The target is primosomal replication protein N from Betaproteobacteria, a protein that helps restart stalled DNA replication, and the sequence used here may be only one domain of it.

Target sequence: MSSTTLEANQLVIAGEVVQIAELRYTPAGIPLLSFTLQHISEKTEAGMQRRVECAVPVMAMGSIAEQHKHLKEGTRARAAGFLAKRSMKSTQLVLHITTLEII

The binder is a nanobody, a single antibody domain that recognizes its target mainly through three loops, CDR1, CDR2 and CDR3.

Starting nanobody: QVQLQESGGGLVQAGGSLRLSCAASRSISNLLMENWYRQPPGMQRELVATILYFGMTDYADSVKGRFTISRDRARNTVYLQMNSLKPEDTGVYYCNAMVWSASGVALEQYWGQGTQVTVSS

Computed backbone of the complex, before any changes:
């Protein structure tokens, strides 16, 4: 697909759901769901096997958040979305998801 | 610690306008969203307007089309422009900021002290 310069921003990651924040709503009822995906995998890098472990903060808004409002800690899931700053002045990133697949 | 201070309240006749300001004592790290709540006389505080950190806004049905929330990052100030005011809009208006904790797993809230808005018929 055609794109403008630097349009690529897509991340897919699987992990275990941990640390779900309390569900919040905007005045018109748009749900906001936040949690962390704990990822653990084994990768080959530079010819060597290594363990990769990271915690990815996730934000869901709107229909995706409504669909998963009953999400439980311990659920294994694959998330896809885009990275954005956690806030306008943060150096930390959060994954704003557009899909979440329970696995 | 961030302190929030509202201003701009007062007495206004129905149909009039007011602009509320909420100044933060410093820029807010890890901001998720800023809110305006109101508490009518004898009633519970209600959420009327939200602005998310990336600029998306949303409003309660009772004020939609009449109220506008906006942010001036340079002044660390959030505004609520209130037009076509009705007696039902009378109450104490509070600004609120929701901020991620340092650990990133909890939301913390900061509240202003409130400013009175009285709309006479």
């Amino acid at each position: 697909m055609s794109s403008t310069t630097l349009e690529a921003n897509q991340l897919v990651i699987a992990g275990e759901v941990v640390q779900i924040a309390e569900l919040r709503y905007t005045p018109a009822g748009i749900p906001l769901l936040s949690f962390t995906l704990q990822h653990i995998s084994e990768k080959t890098e530079a010819g060597m096997q290594r363990r990769v472990e990271c915690a990815v903060p996730v934000m869901a808004m709107g229909s995706i958040a409504e669909q998963h409002k009953h999400l439980k800690e311990g659920t294994r899931a694959r998330a896809a979305g885009f990275l954005a700053k956690r806030s306008m002045k943060s150096t930390q990133l959060v994954l704003h998801i557009t899909t979440l697949e329970i696995i | 610690q961030v302190q929030l201070q509202e201003s701009g309240g007062g007495l206004v006749q129905a149909g009039g306008s007011l602009r509320l300001s909420c100044a933060a004592s410093r820029s807010i790290s890890n901001l998720l969203m800023e809110n305006w709540y109101r508490q009518p006389p004898g009633m519970q505080r209600e959420l009327v307007a939200t602005i998310l950190y990336f600029g998306m806004t949303d409003y309660a049905d009772s004020v939609k089309g009449r109220f506008t929330i906006s942010r001036d990052r340079a002044r660390n100030t959030v505004y609520l422009q209130m037009n076509s005011l009705k007696p039902e809009d009378t109450g104490v208006y509070y600004c609120n900021a929701m901020v991620w904790s340092a650990s990133g797993v909890a939301l913390e809230q900061y509240w202003g002290q409130g400013t009175q808005v009285t709309v006479s018929s």

Residues are numbered sequentially along each chain as shown, not by an antibody scheme. Every structure and every verdict on binding below is a computed prediction, however plausible, and none has been measured.

In the modelled complex, the starting design lay across a surface made of strands and the loops between them. CDR2 did much of the work. The nanobody's D58 hydrogen-bonded to T26 and to the backbone of A28 on the target, and also touched P27. Its Y53 lay along K85, R86, S87 and M88, with hydrogen bonds to H96 and to the backbone of K85. Nearby, L52, F54 and M56 all met the target's M61, while T50 and the framework residue L47 rested on P27. From CDR3, W100 covered A21, S34, M59 and R86, M98 lay against R24, and V105 touched Q19. CDR1 contributed S27 against K89, M33 against the target's L32, and a hydrogen bond from the backbone of N30 to S87. The surface is therefore mixed: greasy patches of methionine, leucine and proline, bordered by the positive charges of R24, R86 and K89.

## Step 1: positions 54 and 100

Two mutations were made together, F to L at position 54 in CDR2 and W to F at position 100 in CDR3. The pair was predicted to be strongly deleterious, so the parent sequence stayed as it was. F54 had packed against the target's M61, and W100 had spanned A21, S34, M59 and R86. With both changed, the model no longer gave a confident placement for either residue. Each new side chain is hydrophobic but smaller than the old one, so lost contact area is a plausible reason, though the pair cannot show which mutation mattered more.

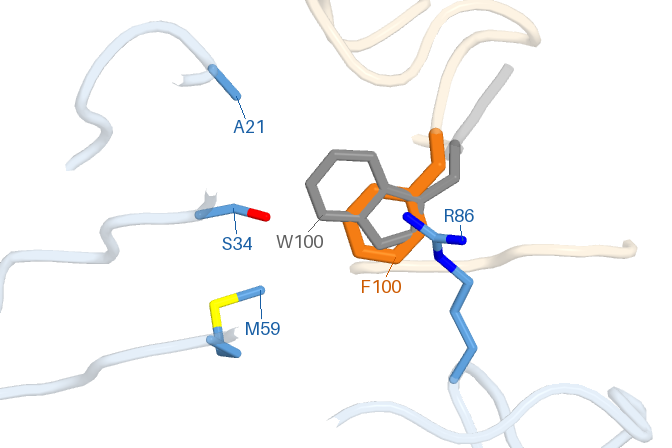
W to F at position 100, laid onto the earlier design's pose, with the old side chain in gray, the new one in orange and the target's A21, S34, M59 and R86 in blue. Only one of the repeated predictions is pictured each time, with dashes for its possible hydrogen bonds; the discussion ignores those that don't recur across predictions.

## Step 2: positions 29, 50 and 54

Three mutations came together: S to D at position 29 in CDR1, and T to N at position 50 and F to Y at position 54 in CDR2. By the model, the triple mutant was far less likely to bind, and the parent sequence was kept. In the parent, S29 only grazed S87, T50 lay on P27, and F54 met M61. None of the three replacements was placed with confidence. One possible reason is that the hydroxyl of Y54 sat poorly beside greasy M61, but three simultaneous changes leave the cause open.

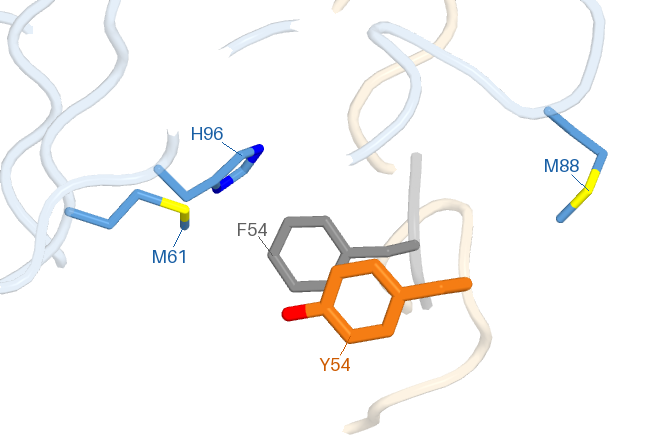
F to Y at position 54, with the target's M61, M88 and H96.

## Step 3: positions 32 and 58

This step paired L to M at position 32 in CDR1 with D to M at position 58 in CDR2. The result was expected to be a much weaker binder, and the parent sequence carried on unchanged. The nanobody's L32 had made only slight contact with M59. D58 had far more to lose: its hydrogen bonds to T26 and to the backbone of A28, along with its contacts to T26, P27 and A28. Methionine has no charge and cannot replace those hydrogen bonds, which probably hurt, although the change at position 32 was not tested separately here.

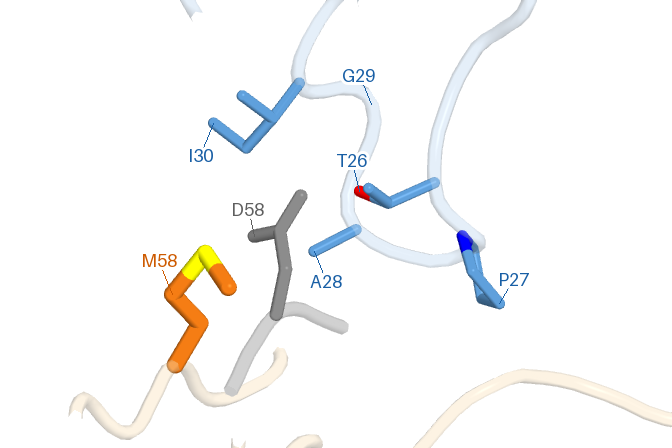
D to M at position 58, with the target's T26, P27, A28, G29 and I30.

## Step 4: positions 29 and 53

The mutations were S to G at position 29 in CDR1 and Y to L at position 53 in CDR2. Together they were predicted to be severely deleterious, and neither was carried forward. S29 had little contact to give up. Y53 had lain along K85, R86, S87 and M88 while hydrogen-bonding to H96 and to the backbone of K85. Leucine has neither an aromatic ring nor a hydroxyl, so it could not have kept those hydrogen bonds. That is a likely contributor, but the pair does not isolate it.

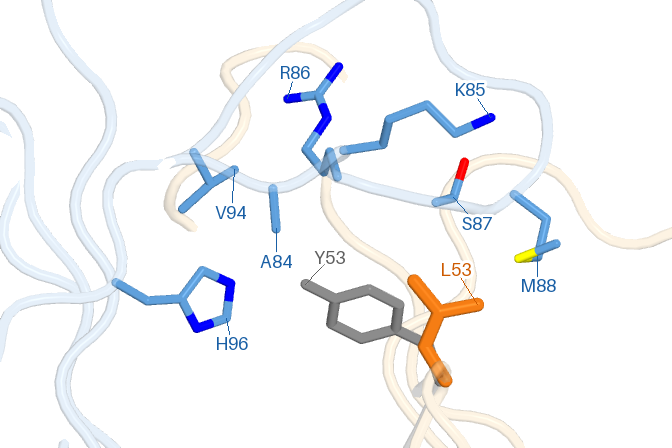
Y to L at position 53, with the target's A84, K85, R86, S87, M88, V94 and H96.

## Step 5: positions 53, 100 and 105

Here Y became F at position 53 in CDR2, while in CDR3 W became F at position 100 and V became A at position 105. The triple mutant was expected to be a weaker binder, and the parent sequence remained in place. F53 keeps the ring of tyrosine but loses the hydroxyl that had bonded to H96 and the K85 backbone. F100 and A105 are both smaller than the residues they replaced, which had covered the A21, S34, M59 and R86 patch and Q19 respectively. Each change removes something useful, so the loss may be shared, but the model placed none of the three confidently.

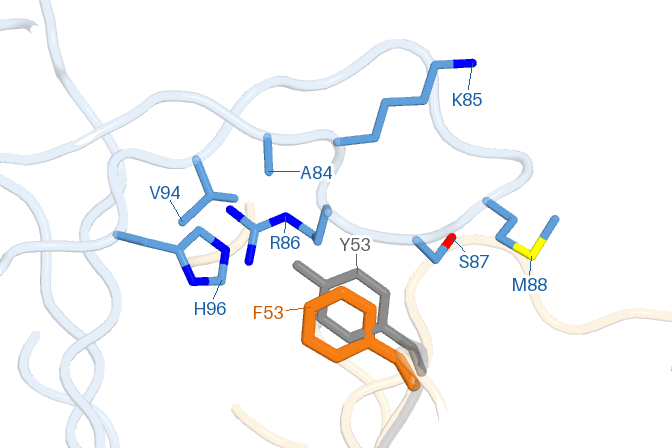
Y to F at position 53, with the target's A84, K85, R86, S87, M88, V94 and H96.

## Step 6: position 32

A single mutation was made, L to F at position 32 in CDR1. It was predicted to be neutral, and the parent sequence was retained. The nanobody's L32 had only brushed M59, whereas F32 packed firmly against it. At the same time, W100 in CDR3 lost its contact with A21. A gain in one place and a loss in another may have roughly cancelled.

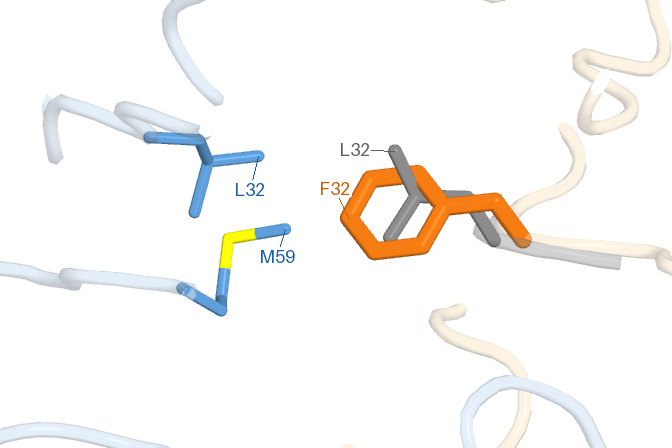
L to F at position 32, with the target's L32 and M59.

## Step 7: positions 50 and 53

Two CDR2 mutations were combined, T to W at position 50 and Y to V at position 53. The model rated the pair far less likely to bind, and the parent sequence was left alone. T50 had rested on P27, a spot where a much larger tryptophan might have been hard to fit. V53 had neither the ring nor the hydroxyl with which Y53 had reached K85 through M88 and H96. Neither new residue was placed confidently, and the two effects cannot be separated.

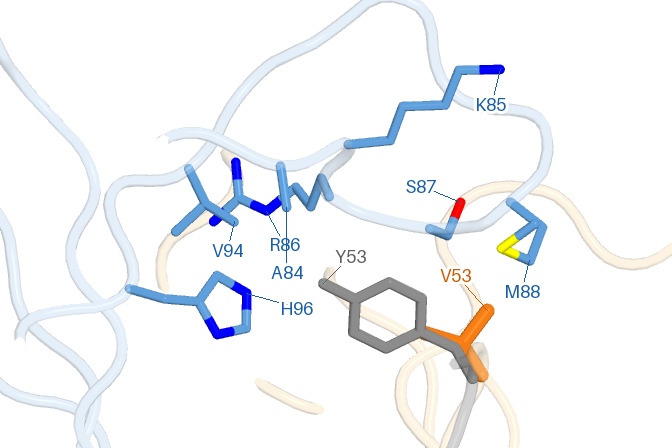
Y to V at position 53, laid onto the earlier design's pose, with the target's A84, K85, R86, S87, M88, V94 and H96.

## Step 8: positions 31 and 98

The mutations were L to V at position 31 in CDR1 and M to I at position 98 in CDR3. Together they were predicted to be beneficial, and both were carried into a new parent sequence. Their own contacts do not explain the gain: V31 touched R86 and S87 as lightly as L31 had, and I98 met R24 less closely than M98. The changes lay elsewhere. The backbone hydrogen bond to S87 passed from N30 to S29, L52 reached the target's L32, and L107 took up the contact with A21 that W100 gave up. A small resettling of the loops is possible, but unproven.

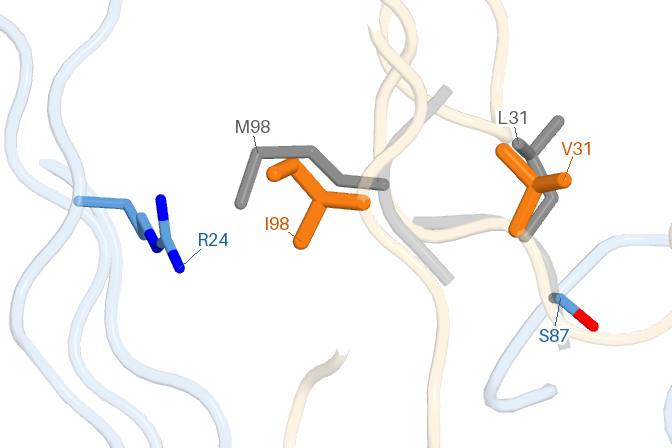
L to V at position 31 and M to I at position 98, with the target's R24 and S87.

## Step 9: positions 32 and 54

This step joined L to W at position 32 in CDR1 with F to Q at position 54 in CDR2. The double mutant was expected to bind less strongly, and the parent sequence was kept. W32 held the contact with M59 and added one with the target's L32. Q54, by contrast, only skimmed M61, which F54 had packed against. A polar side chain suits greasy M61 poorly, so the loss at position 54 may have outweighed the gain at position 32.

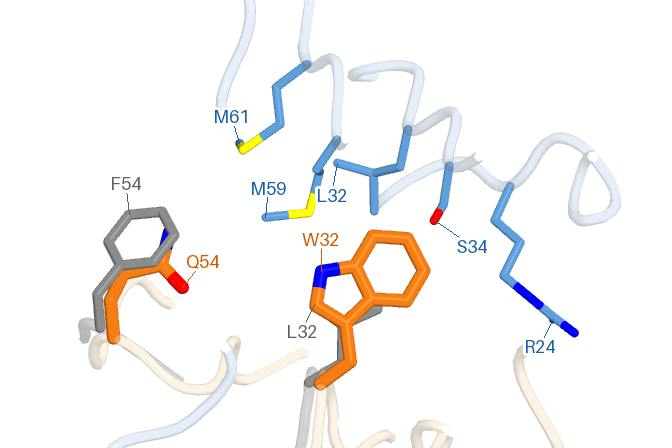
L to W at position 32 and F to Q at position 54, with the target's R24, L32, S34, M59 and M61.

## Step 10: positions 53 and 58

Two CDR2 mutations were tried, Y to M at position 53 and D to Y at position 58. They were predicted to be strongly deleterious as a pair, and the parent sequence did not change. Both positions had carried hydrogen bonds, Y53 to H96 and the K85 backbone, D58 to T26 and the A28 backbone. Methionine is a poor substitute for the first set, and tyrosine brings bulk without the negative charge of aspartate. Neither replacement was placed with confidence.

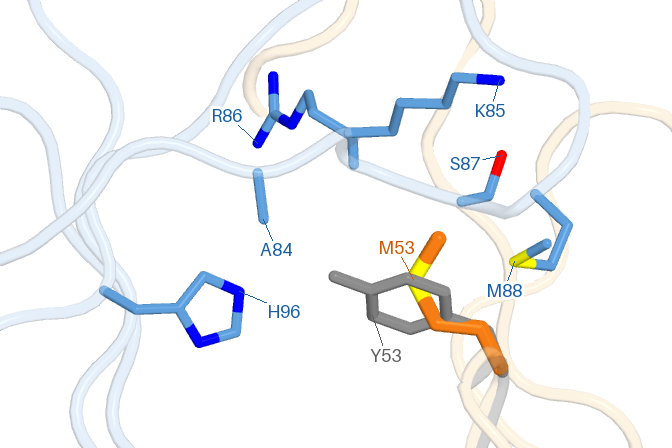
Y to M at position 53, laid onto the earlier design's pose, with the target's A84, K85, R86, S87, M88 and H96.

## Step 11: position 58

One mutation was made, D to F at position 58 in CDR2. The model judged the mutant far less likely to bind, so D58 stayed. Because nothing else changed, this result belongs to position 58 alone. Phenylalanine can be neither charged nor hydrogen-bonded through its side chain, so the links to T26 and the A28 backbone could not survive, and their loss is the likeliest reason.

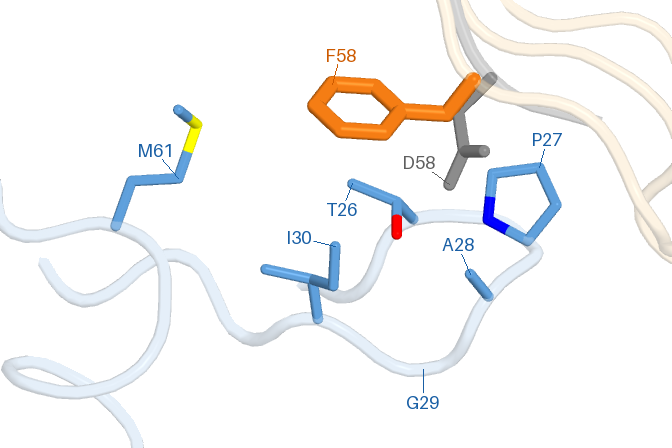
D to F at position 58, with the target's T26, P27, A28, G29, I30 and M61.

## Step 12: positions 54 and 58

F to I at position 54 was combined with D to N at position 58, both in CDR2. The outcome was again a much weaker predicted binder, and the parent sequence stood. Asparagine is close to aspartate in size and can still hydrogen-bond, but it is uncharged, which hints that the charge at position 58 matters. The hint is limited, because I54 also gave up the aromatic ring that had met M61.

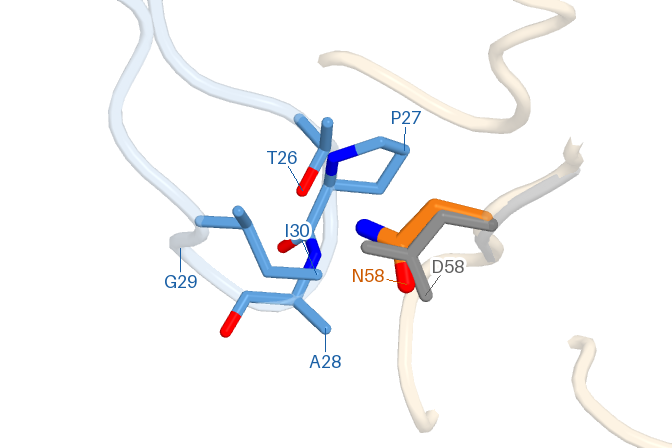
D to N at position 58, laid onto the earlier design's pose, with the target's T26, P27, A28, G29 and I30.

## Step 13: positions 32 and 107

The mutations were L to S at position 32 in CDR1 and L to F at position 107 in CDR3. Together they were predicted to be deleterious, and neither was adopted. S32, small and polar, made only slight contact with M59, where the nanobody's L32 had packed. F107 kept the contact with A21 and added S34. More contact at position 107 thus did not rescue the pair, and the weakened contact with M59 may be part of the reason.

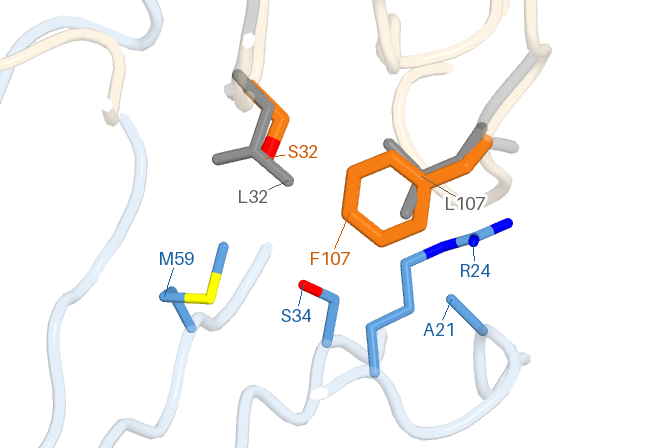
L to S at position 32 and L to F at position 107, with the target's A21, R24, S34 and M59.

## Step 14: position 106

A single mutation was tested, A to N at position 106 in CDR3. It was expected to make almost no difference, and A106 was kept. Neither side chain had a steady contact with the target, which fits the flat result.

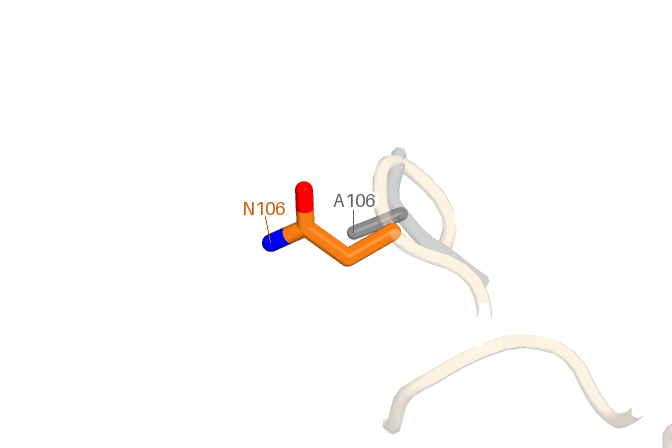
A to N at position 106, with no target residue close enough to be drawn.

## Step 15: position 107

Again there was one mutation, L to S at position 107 in CDR3. It was predicted to be beneficial, and S107 entered the parent sequence. The new residue itself touched less, only grazing A21 and R24 where L107 had packed on A21. Around it, W100 gained a hydrogen bond to the backbone of R86 and a contact with V94, and I98 packed on R24. There were costs in CDR2, where Y53 lost its hydrogen bond to H96 and M56 its contact with M61. The smaller side chain may have given W100 room to settle.

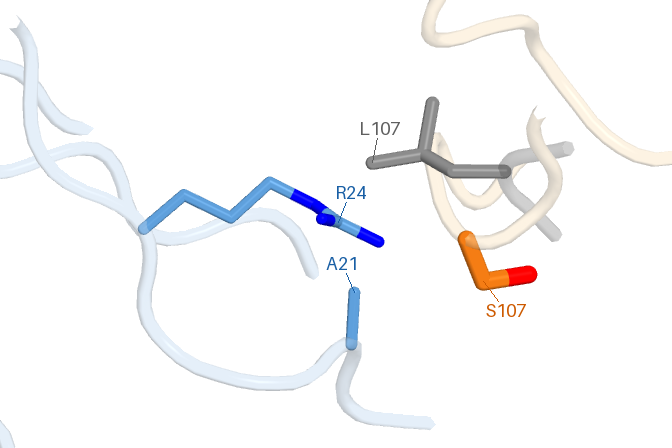
L to S at position 107, with the target's A21 and R24.

## Step 16: positions 30, 56 and 109

Three mutations arrived together: N to D at position 30 in CDR1, M to F at position 56 in CDR2, and Q to D at position 109 in CDR3. The triple mutant was, by the model, more likely to bind, and all three were carried forward. D30 formed a salt bridge with R86 and a hydrogen bond to S90, where N30 had only brushed S87. D109 formed a salt bridge with R24, which Q109 had barely met. F56 packed on I30, while M56 had lacked a steady contact. Negative charge facing arginine is a sensible reason for a gain, but the shares of the three remain unknown.

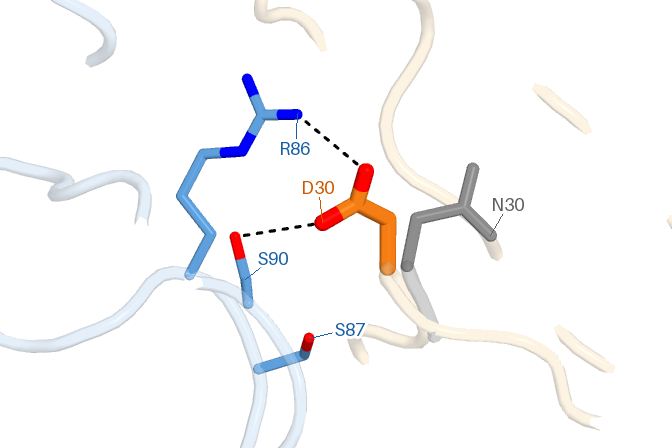
N to D at position 30, with the target's R86, S87 and S90.

## Step 17: positions 32, 53 and 58

The mutations were L to Y at position 32 in CDR1, and Y to E at position 53 and D to L at position 58 in CDR2. The combination was predicted to be severely deleterious, and the parent sequence was kept. Y32 still packed on M59. E53, however, retained only S87 from the long contact Y53 had made, and L58 kept T26 and P27 but lost the hydrogen bonds. The D30 salt bridge with R86 and the F56 contact with I30 also disappeared. The lost hydrogen bonds at positions 53 and 58 probably contributed, in proportions that cannot be told.

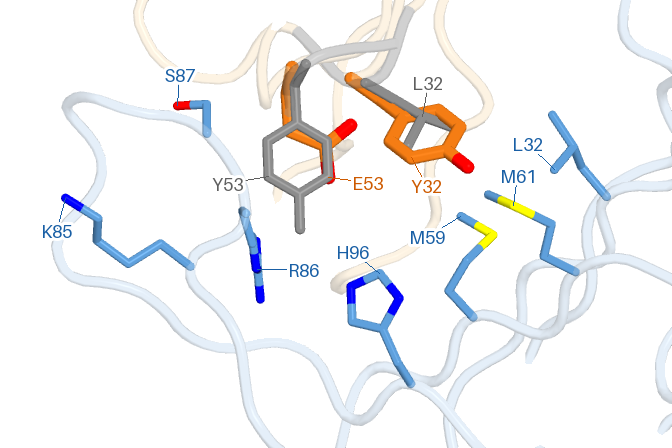
L to Y at position 32 and Y to E at position 53, with the target's L32, M59, M61, K85, R86, S87 and H96.

## Step 18: positions 29 and 32

Two CDR1 mutations were paired, S to D at position 29 and L to F at position 32. The double mutant was expected to be a stronger binder, and both mutations were kept. D29 held the backbone hydrogen bond to S87 and added contact with K89, an oppositely charged partner. F32 packed on both M59 and the target's L32. In CDR2, F54 moved from M61 to H96, F56 gained M61, and Y53 lost its contacts with K85. The charge match at K89 and the larger greasy surface at position 32 are both plausible reasons, not separable here.

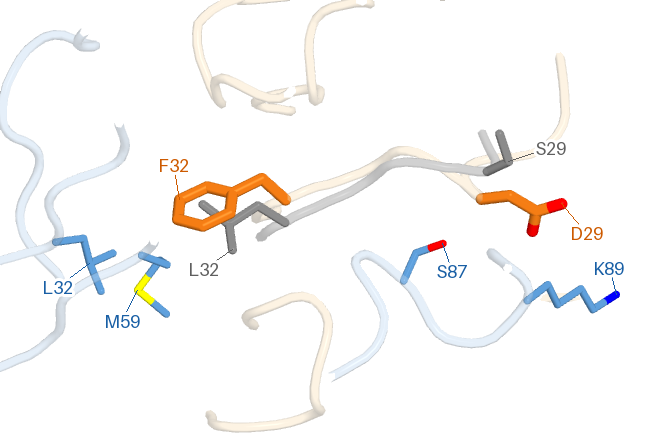
S to D at position 29 and L to F at position 32, with the target's L32, M59, S87 and K89.

## The design that emerged

The parent sequence after step 18 was the best of the series, and was predicted to be a far stronger binder than the starting design. It carries eight mutations: S29D, N30D, L31V, L32F, M56F, M98I, L107S and Q109D.

Final nanobody: QVQLQESGGGLVQAGGSLRLSCAASRSIDDVFMENWYRQPPGMQRELVATILYFGFTDYADSVKGRFTISRDRARNTVYLQMNSLKPEDTGVYYCNAIVWSASGVASEDYWGQGTQVTVSS

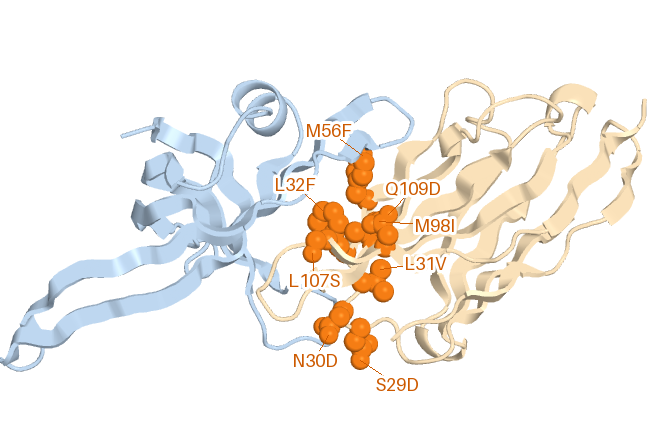
The whole final complex, with the target in pale blue, the binder in pale orange, and the side chains that differ from the start as orange spheres.

## What this target wants from a binder

The predictions favor aspartate at position 58 above all. Phenylalanine alone there was strongly deleterious, and methionine, tyrosine, asparagine and leucine all appeared in combinations that fared just as badly. The site around T26, P27 and A28 seems to want a compact, negatively charged side chain that can hydrogen-bond.

Tyrosine is the favored choice at position 53, where it lies along R86 and S87 and can reach H96. Leucine, phenylalanine, valine, methionine and glutamate all came in losing combinations, though never alone. The same caution applies to F54 and W100: every replacement tried lost, always in company. Keeping these large aromatic residues is the safer course.

Toward M59 and the target's L32, position 32 favors a greasy side chain, with phenylalanine neutral alone at first and part of a gain later. Phenylalanine at position 56, facing I30 and M61, also came in with a winning group.

Around the rim, the predictions favor negative charge facing positive: D109 toward R24 and D29 toward K89. D30 met R86 when it was introduced, but that bridge is not among the final design's main contacts, and D29 had also appeared in an early losing trio, so context matters. At position 107, small serine did better than leucine even though it touched less.

What to avoid, then, is removing the charge at position 58, trading the central aromatics for smaller or polar side chains, and judging a mutation only by how much it touches.